The target was an NHR (neuralized homology repeat) domain-containing protein from a bilaterian animal, and the binder was a helical miniprotein of 78 residues.

Target sequence: MPEWDDRLRFHVRCGTLVKLSSNSRSAKRLRAFDEFNNGVVMTNRNLFDDELFEIRIDKLVDKWSGSVEVGVTIHDPGAIPIPSTMTNLRTGTSMMSGRGILANGKGIRREYGNFNLDDLKVGDRIGLIRKRNGDLHYYINGLDQGVAVSNLPPKVWGVVDMYGRTVKVTIVDRDVNEERNLLTRLSNSITLSNENQRKFI

Starting binder: DKELIAQSKVYATVKKFFLVGDVDEVVDLIREAVKDYLSEENTEKLAEEAKKVIEEHPDDFDKIFNFIKDLIKKYGSQ

Computed backbone of the complex, before any changes:
């Protein structure tokens, strides 16, 4: 873990069942067949403006209900007790949960974007950006879901609450070639939808 | 194993209460979460007590969940 490397990692202070690996870029919830909570992780530092914080789902356990929440908080993981659930963190916190958005543990949007986080599968990615203008955007497999929350404070940490089915996640870097390939596939999808070719299911 | 599965379903359902804020919808989901583990009579007893704790402590996830978890254990041992 080089201190000069500004890439995001998970903070060492995390949920009681979390084990970090891969230079703190992967997080696993232990006792995956006996436990379904206490899997909160936060980034090792606050996010930069326009910086993508994105995780890939590496492992699911179908025994449990629910899956994952992802969001941001003003609370430094080095300065607070790590909660069992982000739902109880009632200040400075915004989380995407299912299809909706919680702010400070209270639903502010029942429907947001085009995806339900509980339906995602191994290999799917959940990303977020705090834009310089204070807007929070989510990206599901690279697809922008629009503004979730506006007027975010300038200093926030990324948060993942692995609960229920989600038992392992890894922070992934933006791949320039993958971004170009995604834009090409979306462009081709618009063209091919008129030709009944490409499947996005 | 059925007890833990019921607890997991309730945990996810209580998170949904904080998202949607509809007590009656959530209590219906709690009935569904425990019906495969508890008797019909005990499912209804649990649902009534769950509604009360949600209404009395609507901002306290841990209080709500831990109370209902204890009810699952109590009624599952009968």
């Amino acid at each position: 873990m080089p201190e000069w490397d500004d890439r995001l990692r998970f903070h060492v202070r995390c949920g009681t069942l979390v084990k970090l690996s891969s230079n703190s870029r992967s997080a696993k919830r232990l006792r995956a067949f006996d436990e379904f909570n206490n899997g909160v992780v936060m980034t090792n530092r606050n996010l930069f403006d326009d910086e993508l914080f994105e995780i890939r789902i590496d492992k699911l356990v179908d025994k449990w209900s629910g899956s994952v929440e992802v969001g941001v908080t003003i609370h430094d993981p080095g300065a607070i007790p790590i909660p069992s659930t982000m739902t109880n963190l009632r200040t400075g916190t915004s989380m995407m949960s299912g299809r909706g958005i919680l702010a400070n543990g209270k639903g502010i949007r029942r429907e947001y974007g085009n995806f339900n986080l509980d339906d995602l599968k191994v290999g799917d990615r959940i990303g977020l950006i705090r834009k310089r203008n204070g807007d929070l955007h989510y990206y599901i497999n690279g697809l922008d879901q629009g503004v979730a929350v506006s007027n975010l404070p300038p200093k926030v940490w990324g948060v993942v609450d692995m609960y229920g089915r989600t038992v392992k996640v890894t922070i992934v870097d933006r791949d320039v070639n993958e971004e170009r390939n995604l834009l090409t596939r979306l462009s081709n999808s618009i063209t091919l939808s008129n030709e009944n070719q490409r499947k996005f299911i | 194993d059925k007890e833990l599965i019921a607890q997991s379903k309730v945990y996810a359902t209580v998170k949904k209460f904080f998202l949607v804020g509809d007590v009656d919808e959530v209590v219906d989901l709690i009935r569904e979460a425990v019906k495969d583990y508890l008797s019909e009579e005990n499912t209804e007893k649990l649902a009534e007590e769950a509604k009360k704790v949600i209404e009395e402590h609507p901002d306290d996830f841990d209080k709500i969940f831990n109370f209902i978890k204890d009810l699952i254990k109590k009624y599952g041992s009968q």

The site on the target included loops bearing the aromatic residues Phe36, Trp64 and Tyr163, the acidic pair Glu69 and Asp161, and a strand surface around Gly100 and Leu102. The binder lay across it mainly through its first helix, with support from the fourth. All structures and binding effects described here were computed, not measured.

Each round edited the parent sequence, meaning the best design up to that point.

## Round 1: Gln7 and Tyr11

Histidine was put in place of Gln7 and phenylalanine in place of Tyr11, both in the first helix. Each had touched target Phe36, and the tyrosine also met target Asn37 and Tyr163. Given these edits, the variant was expected to surpass the starting design in binding.

Those contacts persisted and Phe11 also reached target Thr85, although binder Asp62 lost a hydrogen bond to target Ser84. A ring without a hydroxyl may have suited the aromatic surroundings, but either edit could have been responsible. Both were carried forward.

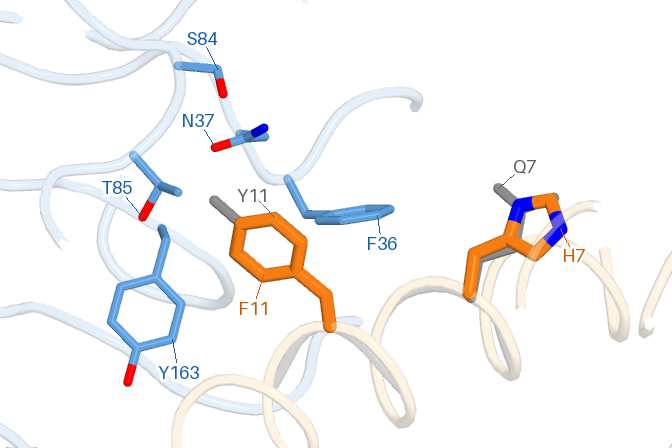
Histidine in place of Gln7 and phenylalanine in place of Tyr11, with old side chains gray, new ones orange, and target residues including Phe36, Thr85 and Tyr163 blue. Dashes in these pictures mark polar contacts in a single prediction; the text follows the consensus of the predictions, so the two can differ.

## Round 2: Ala12

Leucine was tried in place of Ala12, a first-helix residue resting against target Ser65. If this edit was made, the prediction ran, the binder would bind far worse.

The leucine reached target Gly66 as well, while binder Ile5 lost touch with target Lys63. The larger side chain probably crowded the loop and shifted the helix. Alanine stayed.

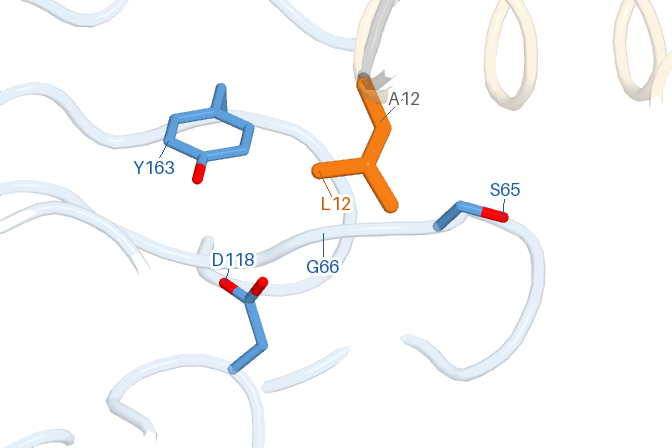
Leucine in place of Ala12, beside target Ser65, Gly66 and Tyr163.

## Round 3: Glu55

The third helix received lysine in place of Glu55, which had no lasting contact with the target. Following this edit, predicted binding was essentially unaltered.

Lysine found no partner either, suggesting that charge mattered little here. The edit was not kept.

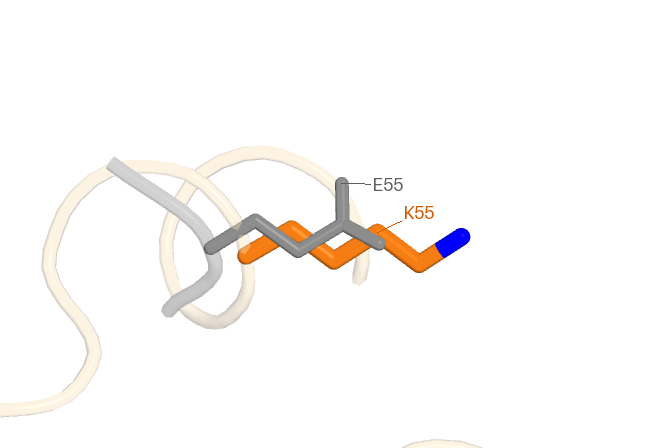
Lysine in place of Glu55, with no target residue near enough to show.

## Round 4: Ser8 and Leu19

The first helix took glycine in place of Ser8 and alanine in place of Leu19. The serine had nestled against target Phe36 and Trp64 and hydrogen-bonded to the backbone of target Ser65; the leucine had covered target Gly100, Ile101 and Leu102. Given these edits, binding was expected to fall far short of the parent sequence's.

Both replacements only grazed the target, and the hydrogen bond vanished. Lost packing and glycine's tendency to loosen helices were plausible causes, and both edits were dropped.

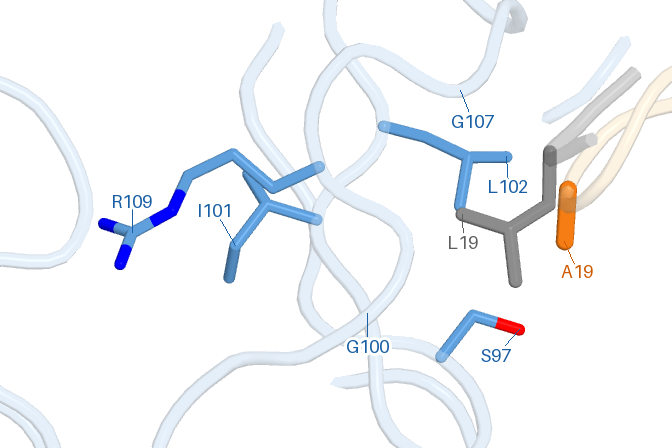
Alanine in place of Leu19, near target Gly100, Ile101 and Leu102.

## Round 5: Phe67

Tyrosine was put in place of Phe67, a fourth-helix residue without a stable target partner. With this edit, the binder was predicted to bind about equally well.

The added hydroxyl engaged nothing on the target, which likely explained the indifference. The parent sequence stood.

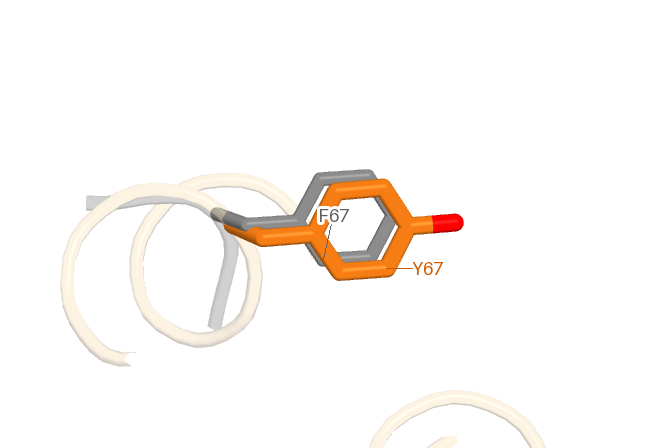
Tyrosine in place of Phe67, with no target residue within drawing range.

## Round 6: Lys16

Tyrosine went in place of Lys16, which lay in the first helix but made no consistent target contact. Following this edit, predicted binding was enhanced.

The tyrosine had no steady partner in this model either, and binder Asp1 lost its salt bridge to target Lys63. The contacts did not explain the gain. Tyr16 entered the parent sequence.

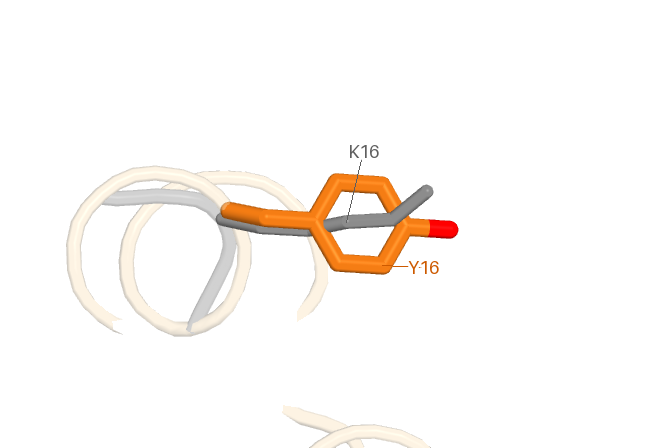
Tyrosine in place of Lys16, with no target residue close enough to appear.

## Round 7: Ala12 and Val26

This round combined serine in place of Ala12, next to target Ser65, with alanine in place of Val26, a second-helix residue outside the interface. Given these edits, the variant was expected to bind better than the parent sequence.

Ser12 hydrogen-bonded to target Ser65 and Tyr163, while Ala26 remained uninvolved. Among other shifts, binder Asp1 regained its salt bridge and binder Lys15 lost one to target Asp161. A small polar group plausibly fitted where leucine had been too bulky, though serine was not tested alone. Both edits were kept.

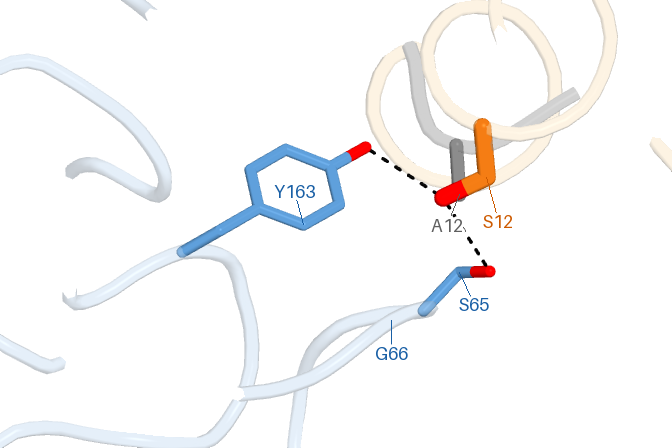
Serine in place of Ala12, beside target Ser65, Gly66 and Tyr163.

## Round 8: Ile5 and Phe18

The first helix received valine in place of Ile5, which touched target Lys63, and leucine in place of Phe18, which leaned on target Lys106 and shared a backbone hydrogen bond with target Gly107. If both were made, the binder was predicted to bind worse.

Valine preserved its contact and leucine the backbone bond, but packing against Lys106 disappeared. So did a hydrogen bond that binder Tyr16 had by then formed with target Arg110. The smaller side chains may have buried less surface; neither was retained.

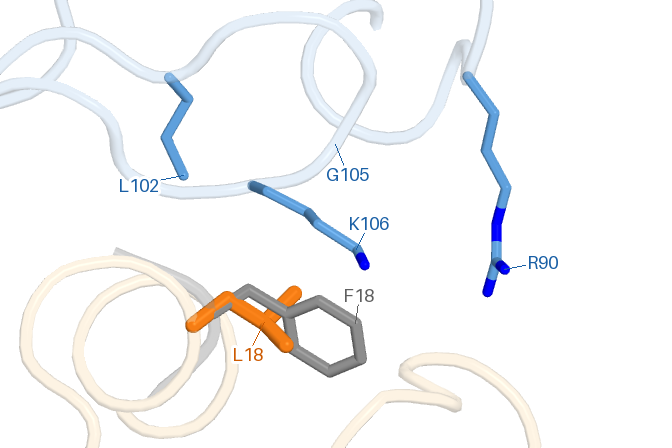
Leucine in place of Phe18, near target Arg90, Leu102 and Lys106.

## Round 9: Leu4 and Asp59

Methionine went in place of Leu4, a first-helix neighbor of target Trp64, and proline in place of Asp59. That loop residue had a backbone hydrogen bond to target Arg90 and a salt bridge to target Lys106. Following these edits, computed binding was reduced.

Methionine additionally reached target Phe36, but proline merely brushed Arg90. The lost polar interactions may have outweighed the extra packing, and the pair was discarded.

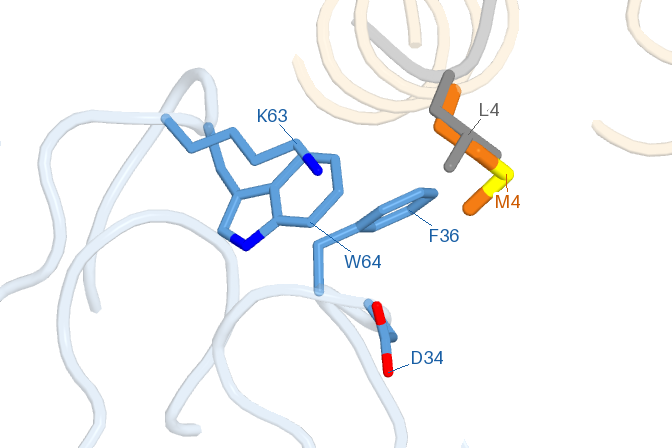
Methionine in place of Leu4, near target Phe36, Lys63 and Trp64.

## Round 10: Leu19 and Glu25

Tyrosine was put in place of Leu19, which lay over target Gly100 and Leu102, and glutamine in place of Glu25, the second helix's salt-bridge partner for target Arg110. Given these edits, the variant was expected to trail the parent sequence in binding by a wide margin.

Tyrosine met target Leu102 and Gly105, the salt bridge disappeared, and binder Phe18 lost its backbone bond to target Gly107. The ring may have pried the backbones apart. Neither edit was kept.

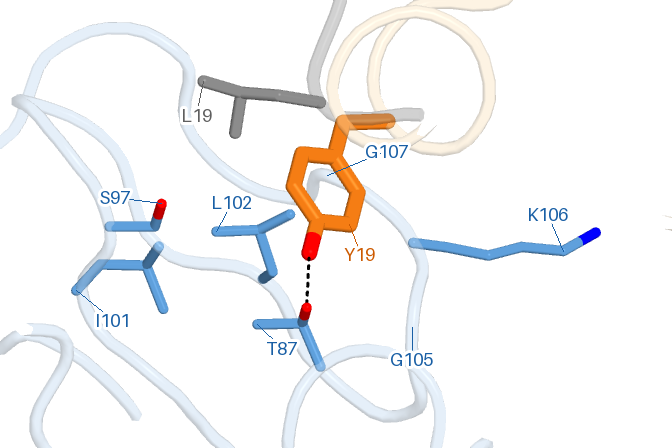
Tyrosine in place of Leu19, near target Leu102, Gly105 and Gly107.

## Round 11: Leu19 and Val20

Methionine in place of Leu19, over the same strand surface, accompanied glycine in place of Val20, which touched target Arg110. With both made, the binder was predicted to bind much worse.

Methionine spread onto target Ser97 and Ile101, and glycine offered Arg110 only a backbone hydrogen bond. Binder Ser12 lost its bonds to target Tyr163, and binder Glu25 its salt bridge. Either edit might have unsettled the helix despite methionine's wider reach, and both were rejected.

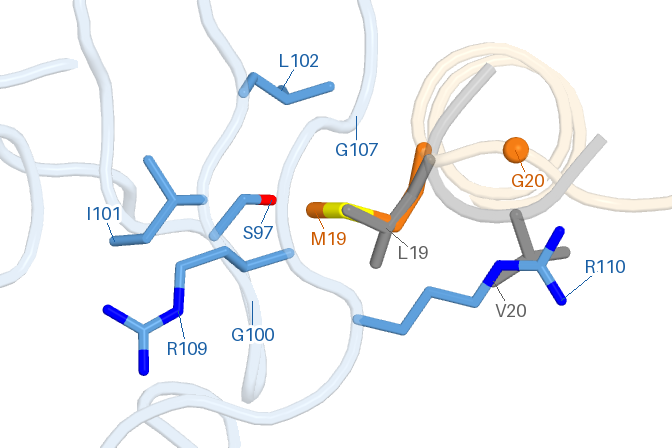
Methionine in place of Leu19 and glycine in place of Val20, near target Gly100, Leu102 and Arg110.

## Round 12: Phe61

The fourth helix took arginine in place of Phe61, which rested against target Asn88. Following this edit, modelled binding was weakened.

Arginine hydrogen-bonded to target Thr87 and Asn88, but those bonds perhaps failed to repay the cost of immobilizing and dehydrating a flexible, charged side chain. Phenylalanine stayed.

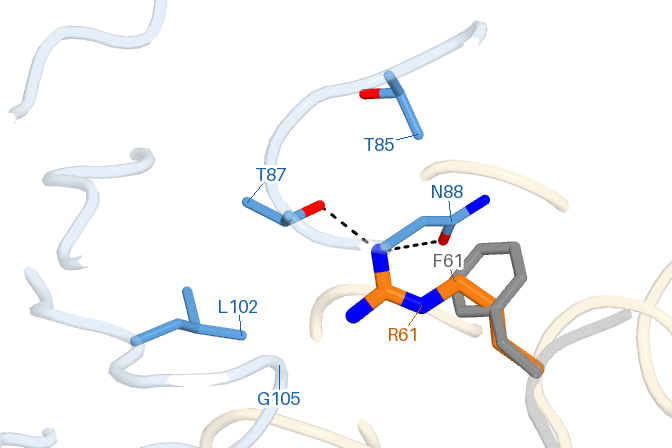
Arginine in place of Phe61, near target Thr85, Thr87 and Asn88.

## Round 13: Lys15

Tyrosine was tried in place of Lys15. From the first helix, this lysine formed a salt bridge with target Glu69, hydrogen-bonded to target Thr85 and Thr87, and lay against target Tyr163. Given this edit, binding was expected to fall far below that of the parent sequence.

The variant could not be reliably positioned on the target, so its contacts were unknown. A neutral ring presumably could not replace a positive group in this acidic, polar niche. Lysine was retained.

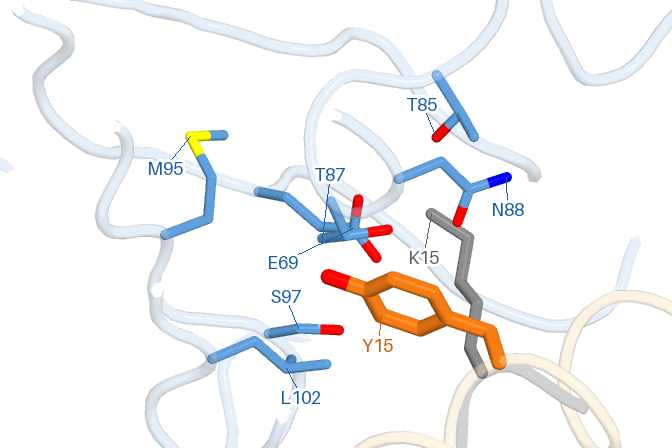
Tyrosine in place of Lys15, overlaid on the parent's pose near target Glu69, Thr85 and Thr87.

## Round 14: Asp1 and Val20

Glutamate went in place of Asp1, the terminal residue paired with target Lys63, and threonine in place of Val20, beside target Arg110. If these edits were made, the binder was expected to bind less well.

Both interactions survived, leaving the decline unexplained by contacts. The parent sequence was unchanged.

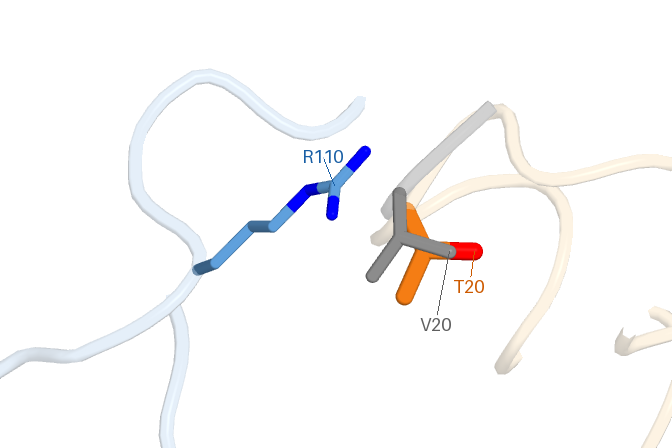
Threonine in place of Val20, beside target Arg110.

## Round 15: Leu19 and Pro58

Alanine in place of Leu19, over target Gly100 and Leu102, was paired with arginine in place of Pro58, a loop residue lacking a regular target partner. Following these edits, predicted binding was reduced.

Alanine reached only Leu102, and arginine made no lasting contact. Thinner packing at position 19 was the likely cause, although removing proline could also have altered the loop. Both edits were set aside.

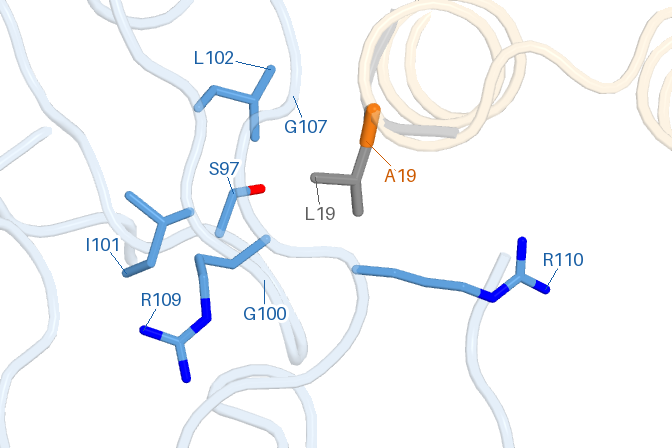
Alanine in place of Leu19, near target Gly100, Leu102 and Gly107.

## Round 16: Ser8

Tyrosine was put in place of Ser8, which adjoined target Phe36 and Trp64 and bonded to the backbone of target Ser65. Given this edit, the variant was expected to fall far short of the parent sequence in binding.

Tyrosine added contacts with target Gly66 and Tyr163, but binder Ser12 lost hydrogen bonds to target Ser65 and Tyr163, and binder Lys15 lost one to target Thr87. The ring seemed to gain its contacts by displacing its neighbors. Serine stayed.

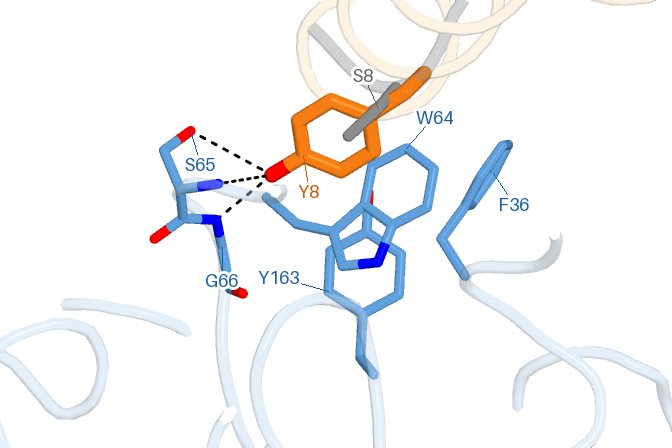
Tyrosine in place of Ser8, among target Phe36, Trp64, Ser65 and Tyr163.

## Round 17: Glu25

Lysine went in place of Glu25, reversing the charge paired with target Arg110. With this edit, the binder was predicted to bind about as well as before.

Both the salt bridge and binder Tyr16's hydrogen bond to Arg110 disappeared. They apparently contributed little, perhaps because water competed for these groups. The edit was not adopted.

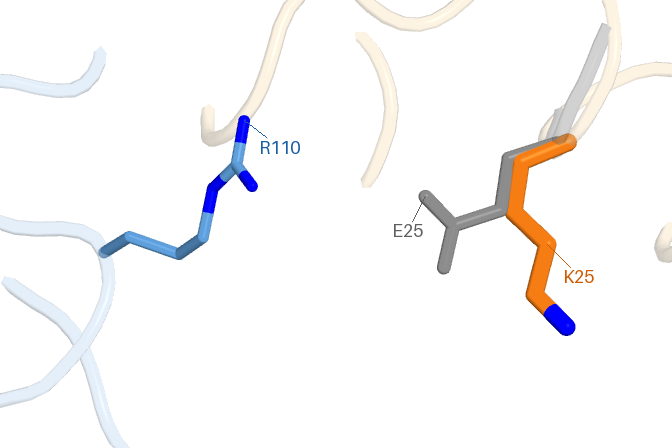
Lysine in place of Glu25, near target Arg110.

## The resulting design

The best design came from round 7 and was predicted to bind far better than the start, with a confidently modelled interface. Its edited residues were His7, Phe11, Ser12, Tyr16 and Ala26.

Final binder: DKELIAHSKVFSTVKYFFLVGDVDEAVDLIREAVKDYLSEENTEKLAEEAKKVIEEHPDDFDKIFNFIKDLIKKYGSQ

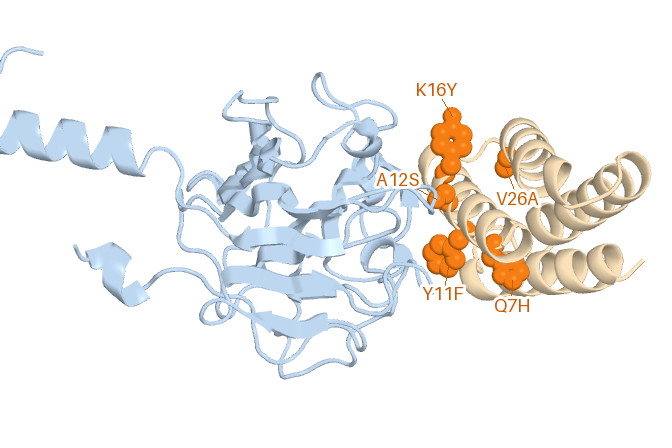
The whole final complex, with the target pale blue, the binder pale orange, and side chains that differ from the start as orange spheres.

The predictions favored an interface carried by the binder's first helix. They called for lysine at position 15 to meet target Glu69, Thr85 and Thr87, and for small hydrogen-bonding side chains at positions 8 and 12 beside target Ser65. Phenylalanine at 11, together with histidine at 7, suited the surface around target Phe36.

On the evidence of paired edits, the predictions also favored leucine at 19 over target Gly100 and Leu102, flanked by phenylalanine at 18 and valine at 20. Tyrosine was preferred to lysine at 16 for unclear reasons, and phenylalanine to arginine at 61, whereas charge at 25 and 55 mattered little.

The changes to avoid were bulk at 8 or 12, an aromatic ring at 15, and probably glycine in the first helix or any reshaping of Leu19. Added contacts did not improve predicted binding when they came at the expense of the first helix's hydrogen bonds to the target.